Minibinder variants against a plasmid stabilization protein

The target was a plasmid stabilization protein from Alphaproteobacteria. Its site was a largely helical surface bordered by strands, with charged side chains around a hydrophobic patch.

Target sequence: MTTPLPVIITPNAADDLTASWTYLRDRNPRAADEWLAGIRDTILDLGTMPEAHPIAPESREFDLAVRRALYGKATRWRIYFAVIDGAVRVLHVRHGRRSDWQP

Starting binder, 82 residues: MKSFEERLKDFDALAKAATEKGGGDIENLIFLGFLEILAQENPTDEQLEAVEKVVRRYFGDEPELVSEFFRVKAEVERKRRQ

Co-folded model of the target and the binder:
Amino acid sequence: MTTPLPVIITPNAADDLTASWTYLRDRNPRAADEWLAGIRDTILDLGTMPEAHPIAPESREFDLAVRRALYGKATRWRIYFAVIDGAVRVLHVRHGRRSDWQP
Amino acid sequence: MKSFEERLKDFDALAKAATEKGGGDIENLIFLGFLEILAQENPTDEQLEAVEKVVRRYFGDEPELVSEFFRVKAEVERKRRQ
């Protein structure tokens, strides 16, 4: 069993998470707390085998291998991250557009 | 285009909710990312003081986070002298 890589939340991702939590809290505080707990687990798990997550289609616009993990009902939450200097850096957290992510 | 005050208010609410539920490590990681935003935005003394209050209120028992706040504060103050 390998030691998970450390996970770092970048400034943009910190803004994304805080804004998303606040939006959900204003509508349903219990749902916001559940959302945070669930996305926490998904984010922290990225340190384990981060390369098992697929390269994001959006990665073509970066000179960087940006990967994507999914969270939530219908996998609407997208977590963009990259492995940089031996750490997982969470770059953005986005809610999918209406049809952007359909399984 | 979120203002500093809006960002701090939202983070304060998140930190309070997390503390009431017995803490969590994701909020610590989010706070570290927030501190990096502060370093980049050259905050005023009043803004730094407001952040220090949040640190002492919710993270007083977290020496690593306290140390990181004061490291960022010193860096901001150093940049002003240049």

All structures and binding effects here were computed, not measured. Target residues are labelled as such, and all others belong to the binder. Initially, binder helix 1 lay across target W21, while helix 2 covered target I9, P11, A14 and L17. Each variant was built from and compared with the reference, the best design so far.

1. G33W caused a steep decline in predicted affinity. G33, in helix 2, had grazed target I9, T10, P11 and A14, and the variant could not be placed confidently. Glycine probably allowed a close approach that left no room for an indole ring.

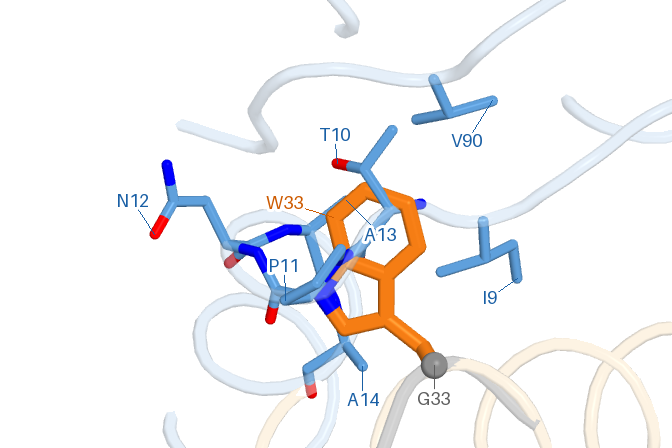
G33W overlaid on the earlier pose near target I9, P11 and A14, with the old residue gray, the new one orange and target residues blue. Throughout, dashed lines are the polar contacts of just the one model drawn; a bond that most other predictions lack is treated as absent in the text.

2. The A13E/D25I variant was predicted to bind more weakly than the reference. In helix 1, E13 kept alanine's contact with target W21 and added a salt bridge to target R25. In helix 2, I25 exchanged a salt bridge with target R40 for packing against target L44. That exchange may have cost more than the new ion pair returned, though neither mutation was tested alone.

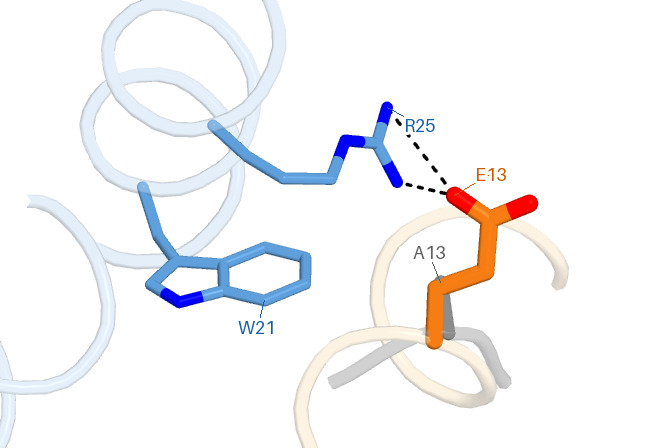
A13E beside target W21 and R25.

3. Computed against the reference, I30E was strongly negative for binding. I30 had rested on target A14 and L17, and no reliable binding mode emerged with glutamate. Burying a carboxylate against these nonpolar residues would probably be costly.

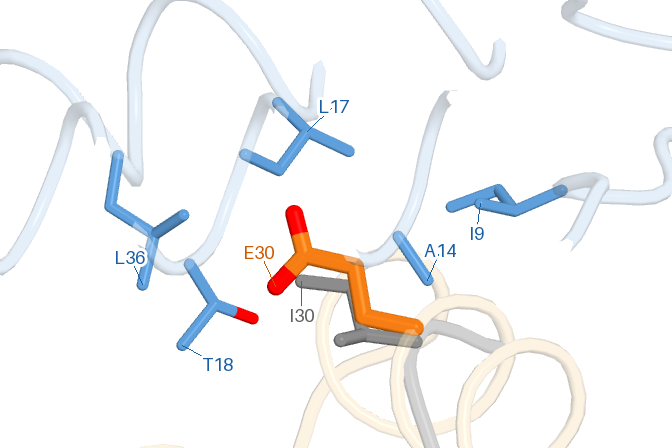
I30E overlaid on the earlier pose near target A14 and L17.

4. Variant D10F/A17G gave a predicted affinity loss. These helix 1 positions had touched target T22 and W21, respectively. The binder now sat differently, with F10 against target I9, R40, I43 and L44, and G17 away from target W21. The ring may have favored another hydrophobic patch, while glycine may have loosened the helix.

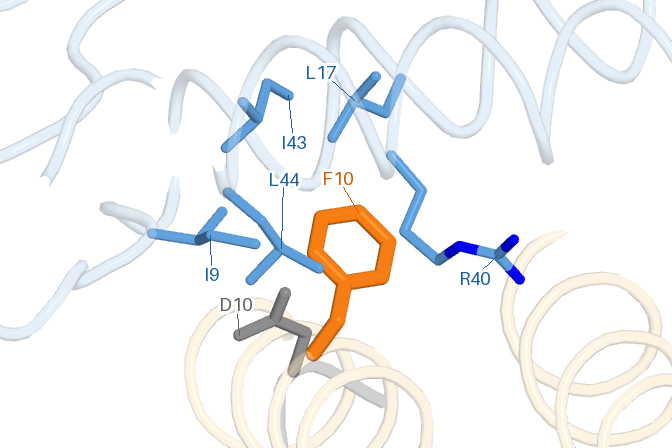
D10F near target I9, R40, I43 and L44, with the old binder overlaid on the new pose.

5. Variant G23Y was modelled as an improved binder and became the reference. The loop glycine had made no persistent contact, whereas tyrosine reached target L36, A37 and R40. Its broad ring plausibly covered surface that the loop had left open. F34 also met target A14 and T18, and D25 met target L44, although I26 left target L36.

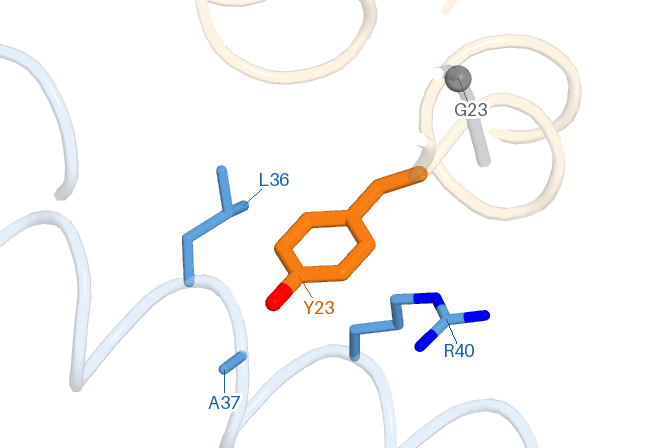
G23Y near target L36, A37 and R40, with the old binder overlaid on the new pose.

6. I37R/E62K improved predicted affinity, and both mutations were carried forward. R37, in helix 2, retained isoleucine's packing on target P11, hydrogen-bonded to target N12 and replaced R7 as the salt-bridge partner of target D15. Arginine's aliphatic stem and charged tip seemed suited to this mixed surface. Loop position 62 had no lasting target contact either way, but its contribution was not isolated.

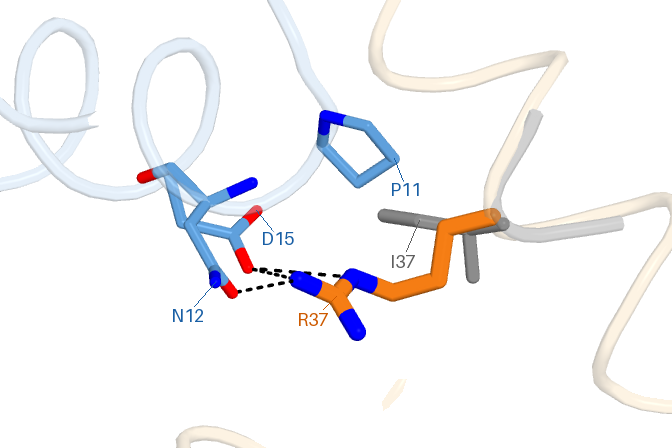
I37R beside target P11, N12 and D15.

7. The D25Y/R37G variant had predicted binding on par with the reference and was not kept. Y25 lost aspartate's marginal contact with target R40, and G37 gave up the bonds to target N12 and D15. Compensation may have come from R7, which paired with target D15 again, and Y23, which hydrogen-bonded to target D33.

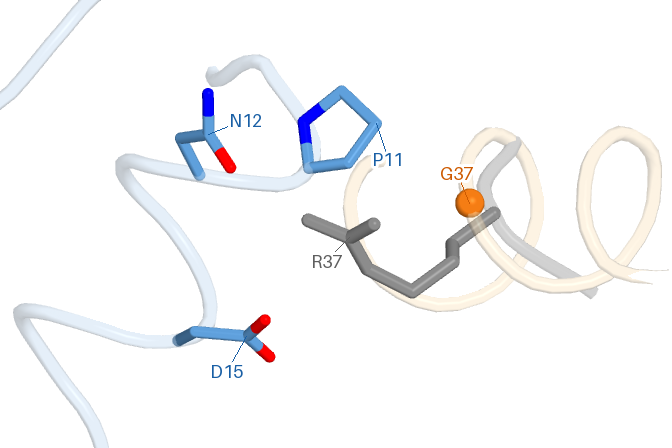
R37G beside target P11, N12 and D15.

8. The computed outcome for R7P/E36L was strongly negative. L36, in helix 2, still touched target P11 but lacked glutamate's salt bridge to target R89, and R37 lost its hydrogen bond to target N12. R7 had only brushed target D15, so any harm from proline more likely came from disturbing helix 1. Either mutation could have dominated.

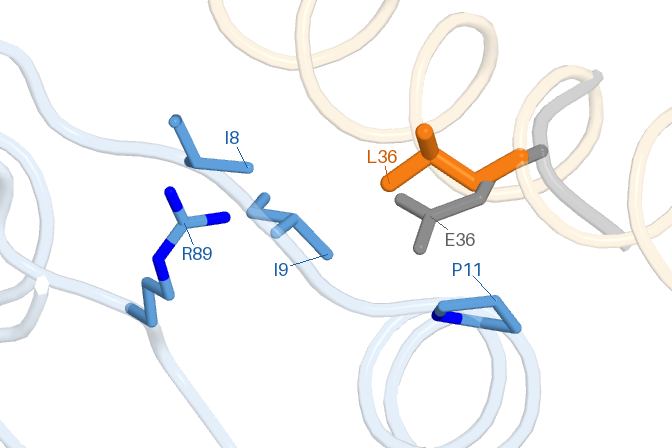
E36L beside target P11 and R89.

9. Variant L29W/R37L gave a large predicted affinity loss. L29, in helix 2, had contacted target I9. Tryptophan also reached target R40, I43 and L44, but I30 came away from target A14 and L17, suggesting that the ring propped the helix off the surface. L37 forfeited arginine's polar bonds, although their loss had been tolerated in variant 7.

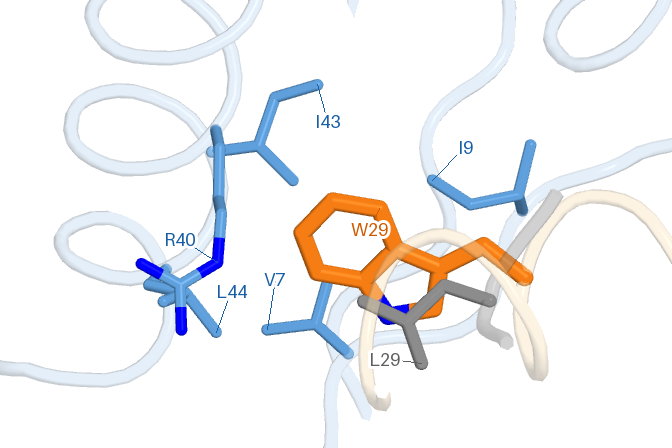
L29W among target I9, R40, I43 and L44.

10. Variant I26Q/E36D was modelled as a severely compromised binder. Q26, in helix 2, remained against target L36 and R40 but put an amide where a hydrophobic group had been. D36 kept the charge and the contact with target P11, yet lost the bridge to target R89, presumably for lack of reach. The two effects could not be separated.

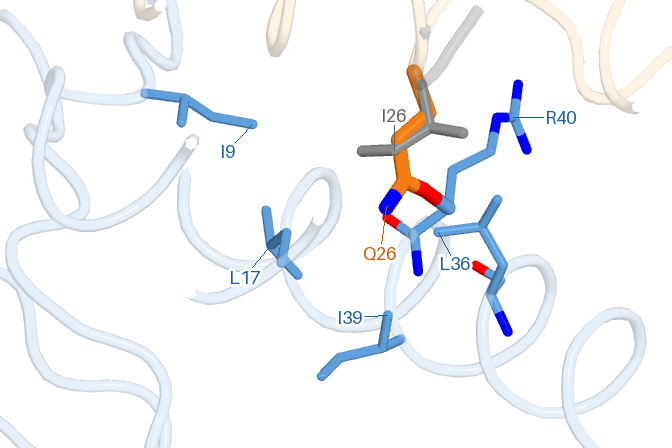
I26Q near target L36, I39 and R40.

11. L14W/I30V lowered predicted affinity. In helix 1, W14 added target L17 and T18 to leucine's contacts with target W21 and L36. The shorter V30 held target A14 but no longer reached target L17, and I26 left target L36. Extra bulk on one helix apparently did not replace close packing by the other.

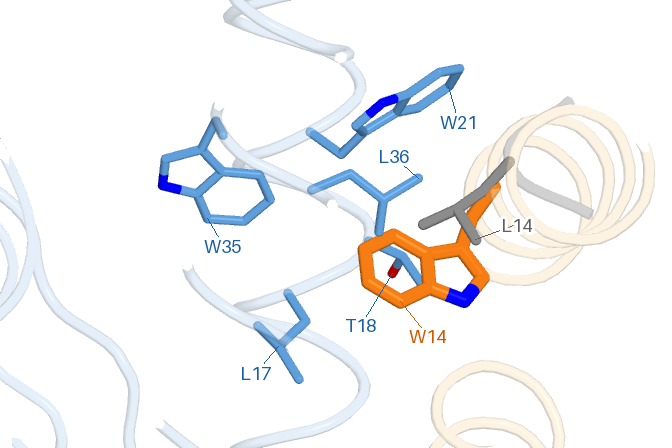
L14W among target L17, T18, W21 and L36.

12. The Y23G/G33A variant was expected to bind more weakly than the reference. Removing tyrosine erased its contacts with target D33 and A37, while A33 settled against target I9, which glycine had only skimmed. Undoing the earlier gain at position 23 could explain the decline, leaving alanine's effect uncertain.

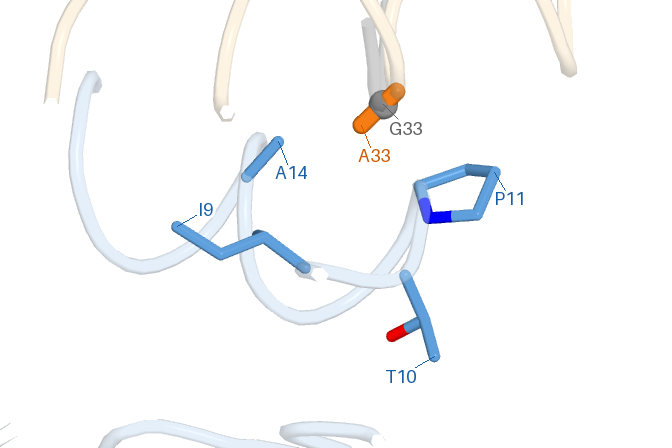
G33A beside target I9, T10, P11 and A14.

13. Computed against the reference, A18L/G24D was positive for binding, and both mutations were kept. L18 extended from helix 1 to target L36, which alanine had not reached, and K21 and Y23 joined it there, suggesting a better-filled hydrophobic cluster. Position 24 still lacked a stable target contact, but aspartate may have steadied the start of helix 2.

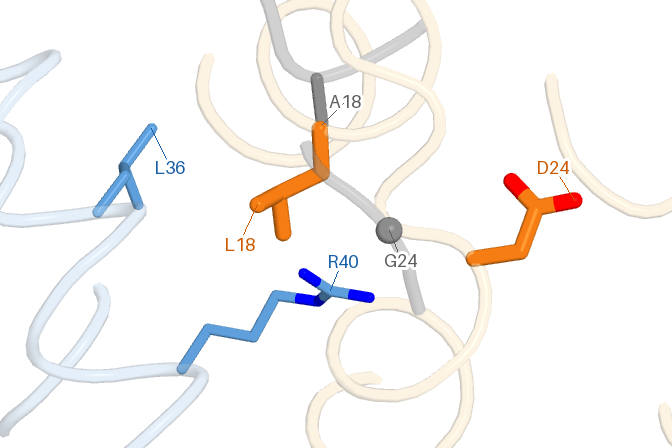
A18L/G24D near target L36 and R40.

14. Variant D10E/L29Q showed predicted affinity parity, and the reference stayed. E10 preserved the contact with target T22, while Q29 kept target I9 but lost target V7. Position 29 seemed to accept a flexible polar side chain.

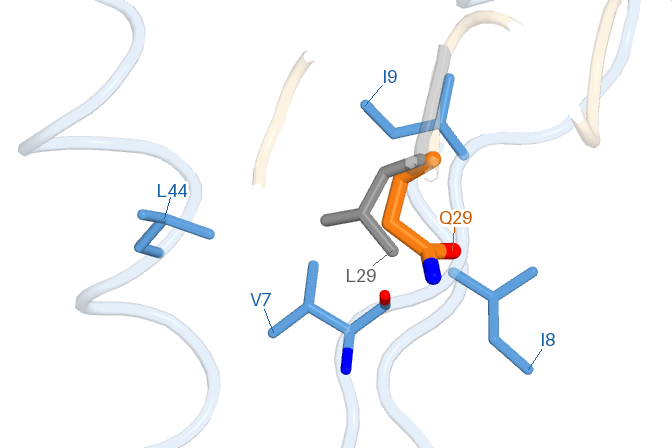
L29Q near target V7 and I9.

15. Variant F34R was modelled as equivalent to the reference and was not retained. In helix 2, a glancing contact with target A14 gave way to a salt bridge with target D15. That carboxylate already had R37 as a partner, so a second arginine perhaps added little.

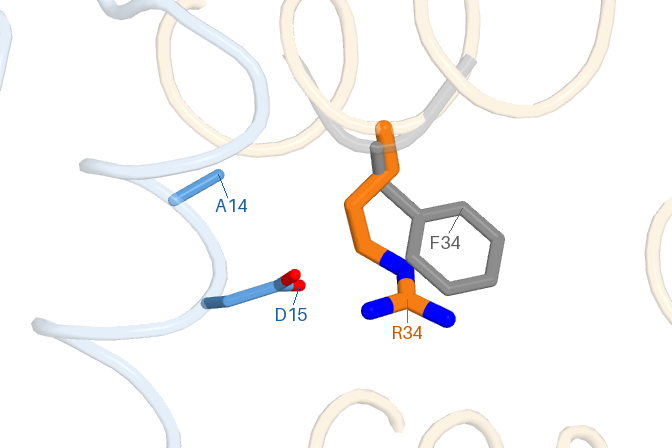
F34R beside target A14 and D15.

16. K21M left predicted affinity essentially unchanged, so lysine stayed in helix 1. Methionine preserved packing against target D33 and L36 without the salt bridge to the former. This suggested that the side chain's charge was dispensable.

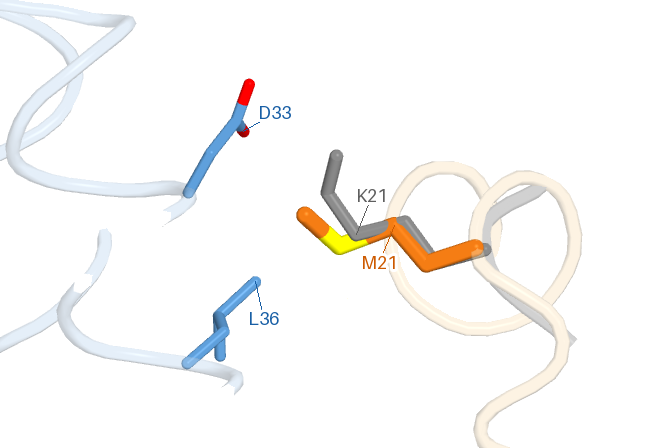
K21M beside target D33 and L36.

17. The K21Y/R37N variant roughly matched the reference in predicted binding and was not adopted. Y21 hydrogen-bonded to target D33 but left target L36. N37 stayed against target P11 and hydrogen-bonded to its backbone and to target D15. Neutral hydrogen bonds appeared able to stand in for both salt bridges.

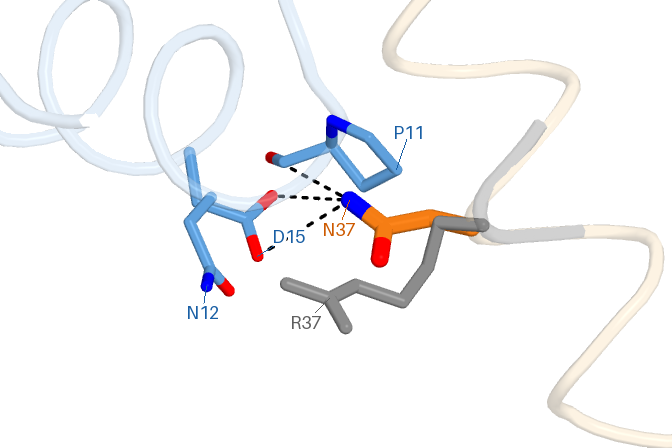
R37N beside target P11, N12 and D15.

18. The computed outcome for Y23V was strongly negative. Valine kept target R40 but lost target L36 and A37, while K21 left target L36 and L29 left target V7. The short, branched side chain probably could not span the surface that the ring had covered.

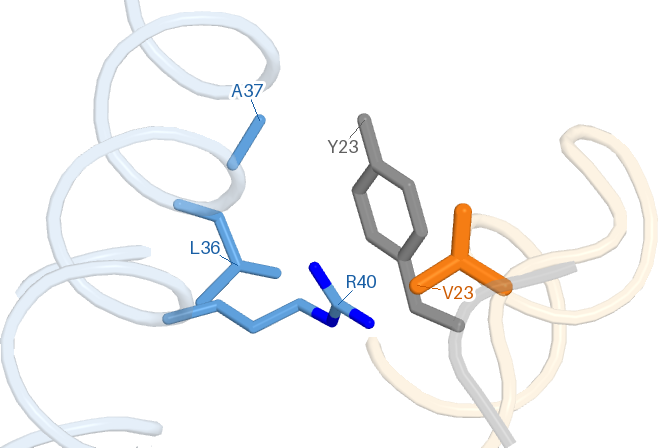
Y23V beside target L36, A37 and R40.

The best design overall was variant 13, carrying A18L/G23Y/G24D/I37R/E62K, with predicted binding far better than that of the start.

Final sequence: MKSFEERLKDFDALAKALTEKGYDDIENLIFLGFLERLAQENPTDEQLEAVEKVVRRYFGDKPELVSEFFRVKAEVERKRRQ

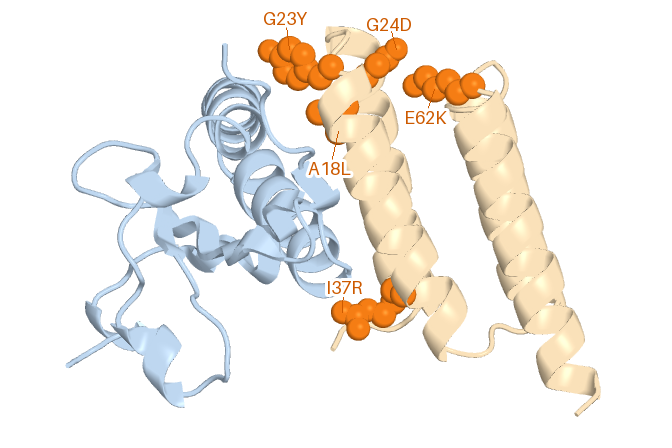
The final complex, with the target pale blue, the binder pale orange and side chains that differ from the start as orange spheres.

The predictions favored a close-fitting hydrophobic center: I30 on target A14 and L17, I26 near target I43, and A13, L14 and A17 around target W21. They also favored an aromatic ring at position 23 over target L36, A37 and R40, with leucine at position 18 (tested only with D24) beside it, and glycine rather than a bulky residue at position 33.

At the rim, they favored glutamate at position 36 to reach target R89, although that evidence came from paired mutations. Target D15 could be served by arginine or asparagine at position 37, or apparently by R7, and positions 10, 21 and 34 tolerated some substitution. Changes to avoid were charge at position 30, tryptophan at 33 and a small residue at 23. Less certainly, the predictions also disfavored tryptophan at 29, a polar residue at 26, a shorter side chain at 30, and proline or glycine within helix 1.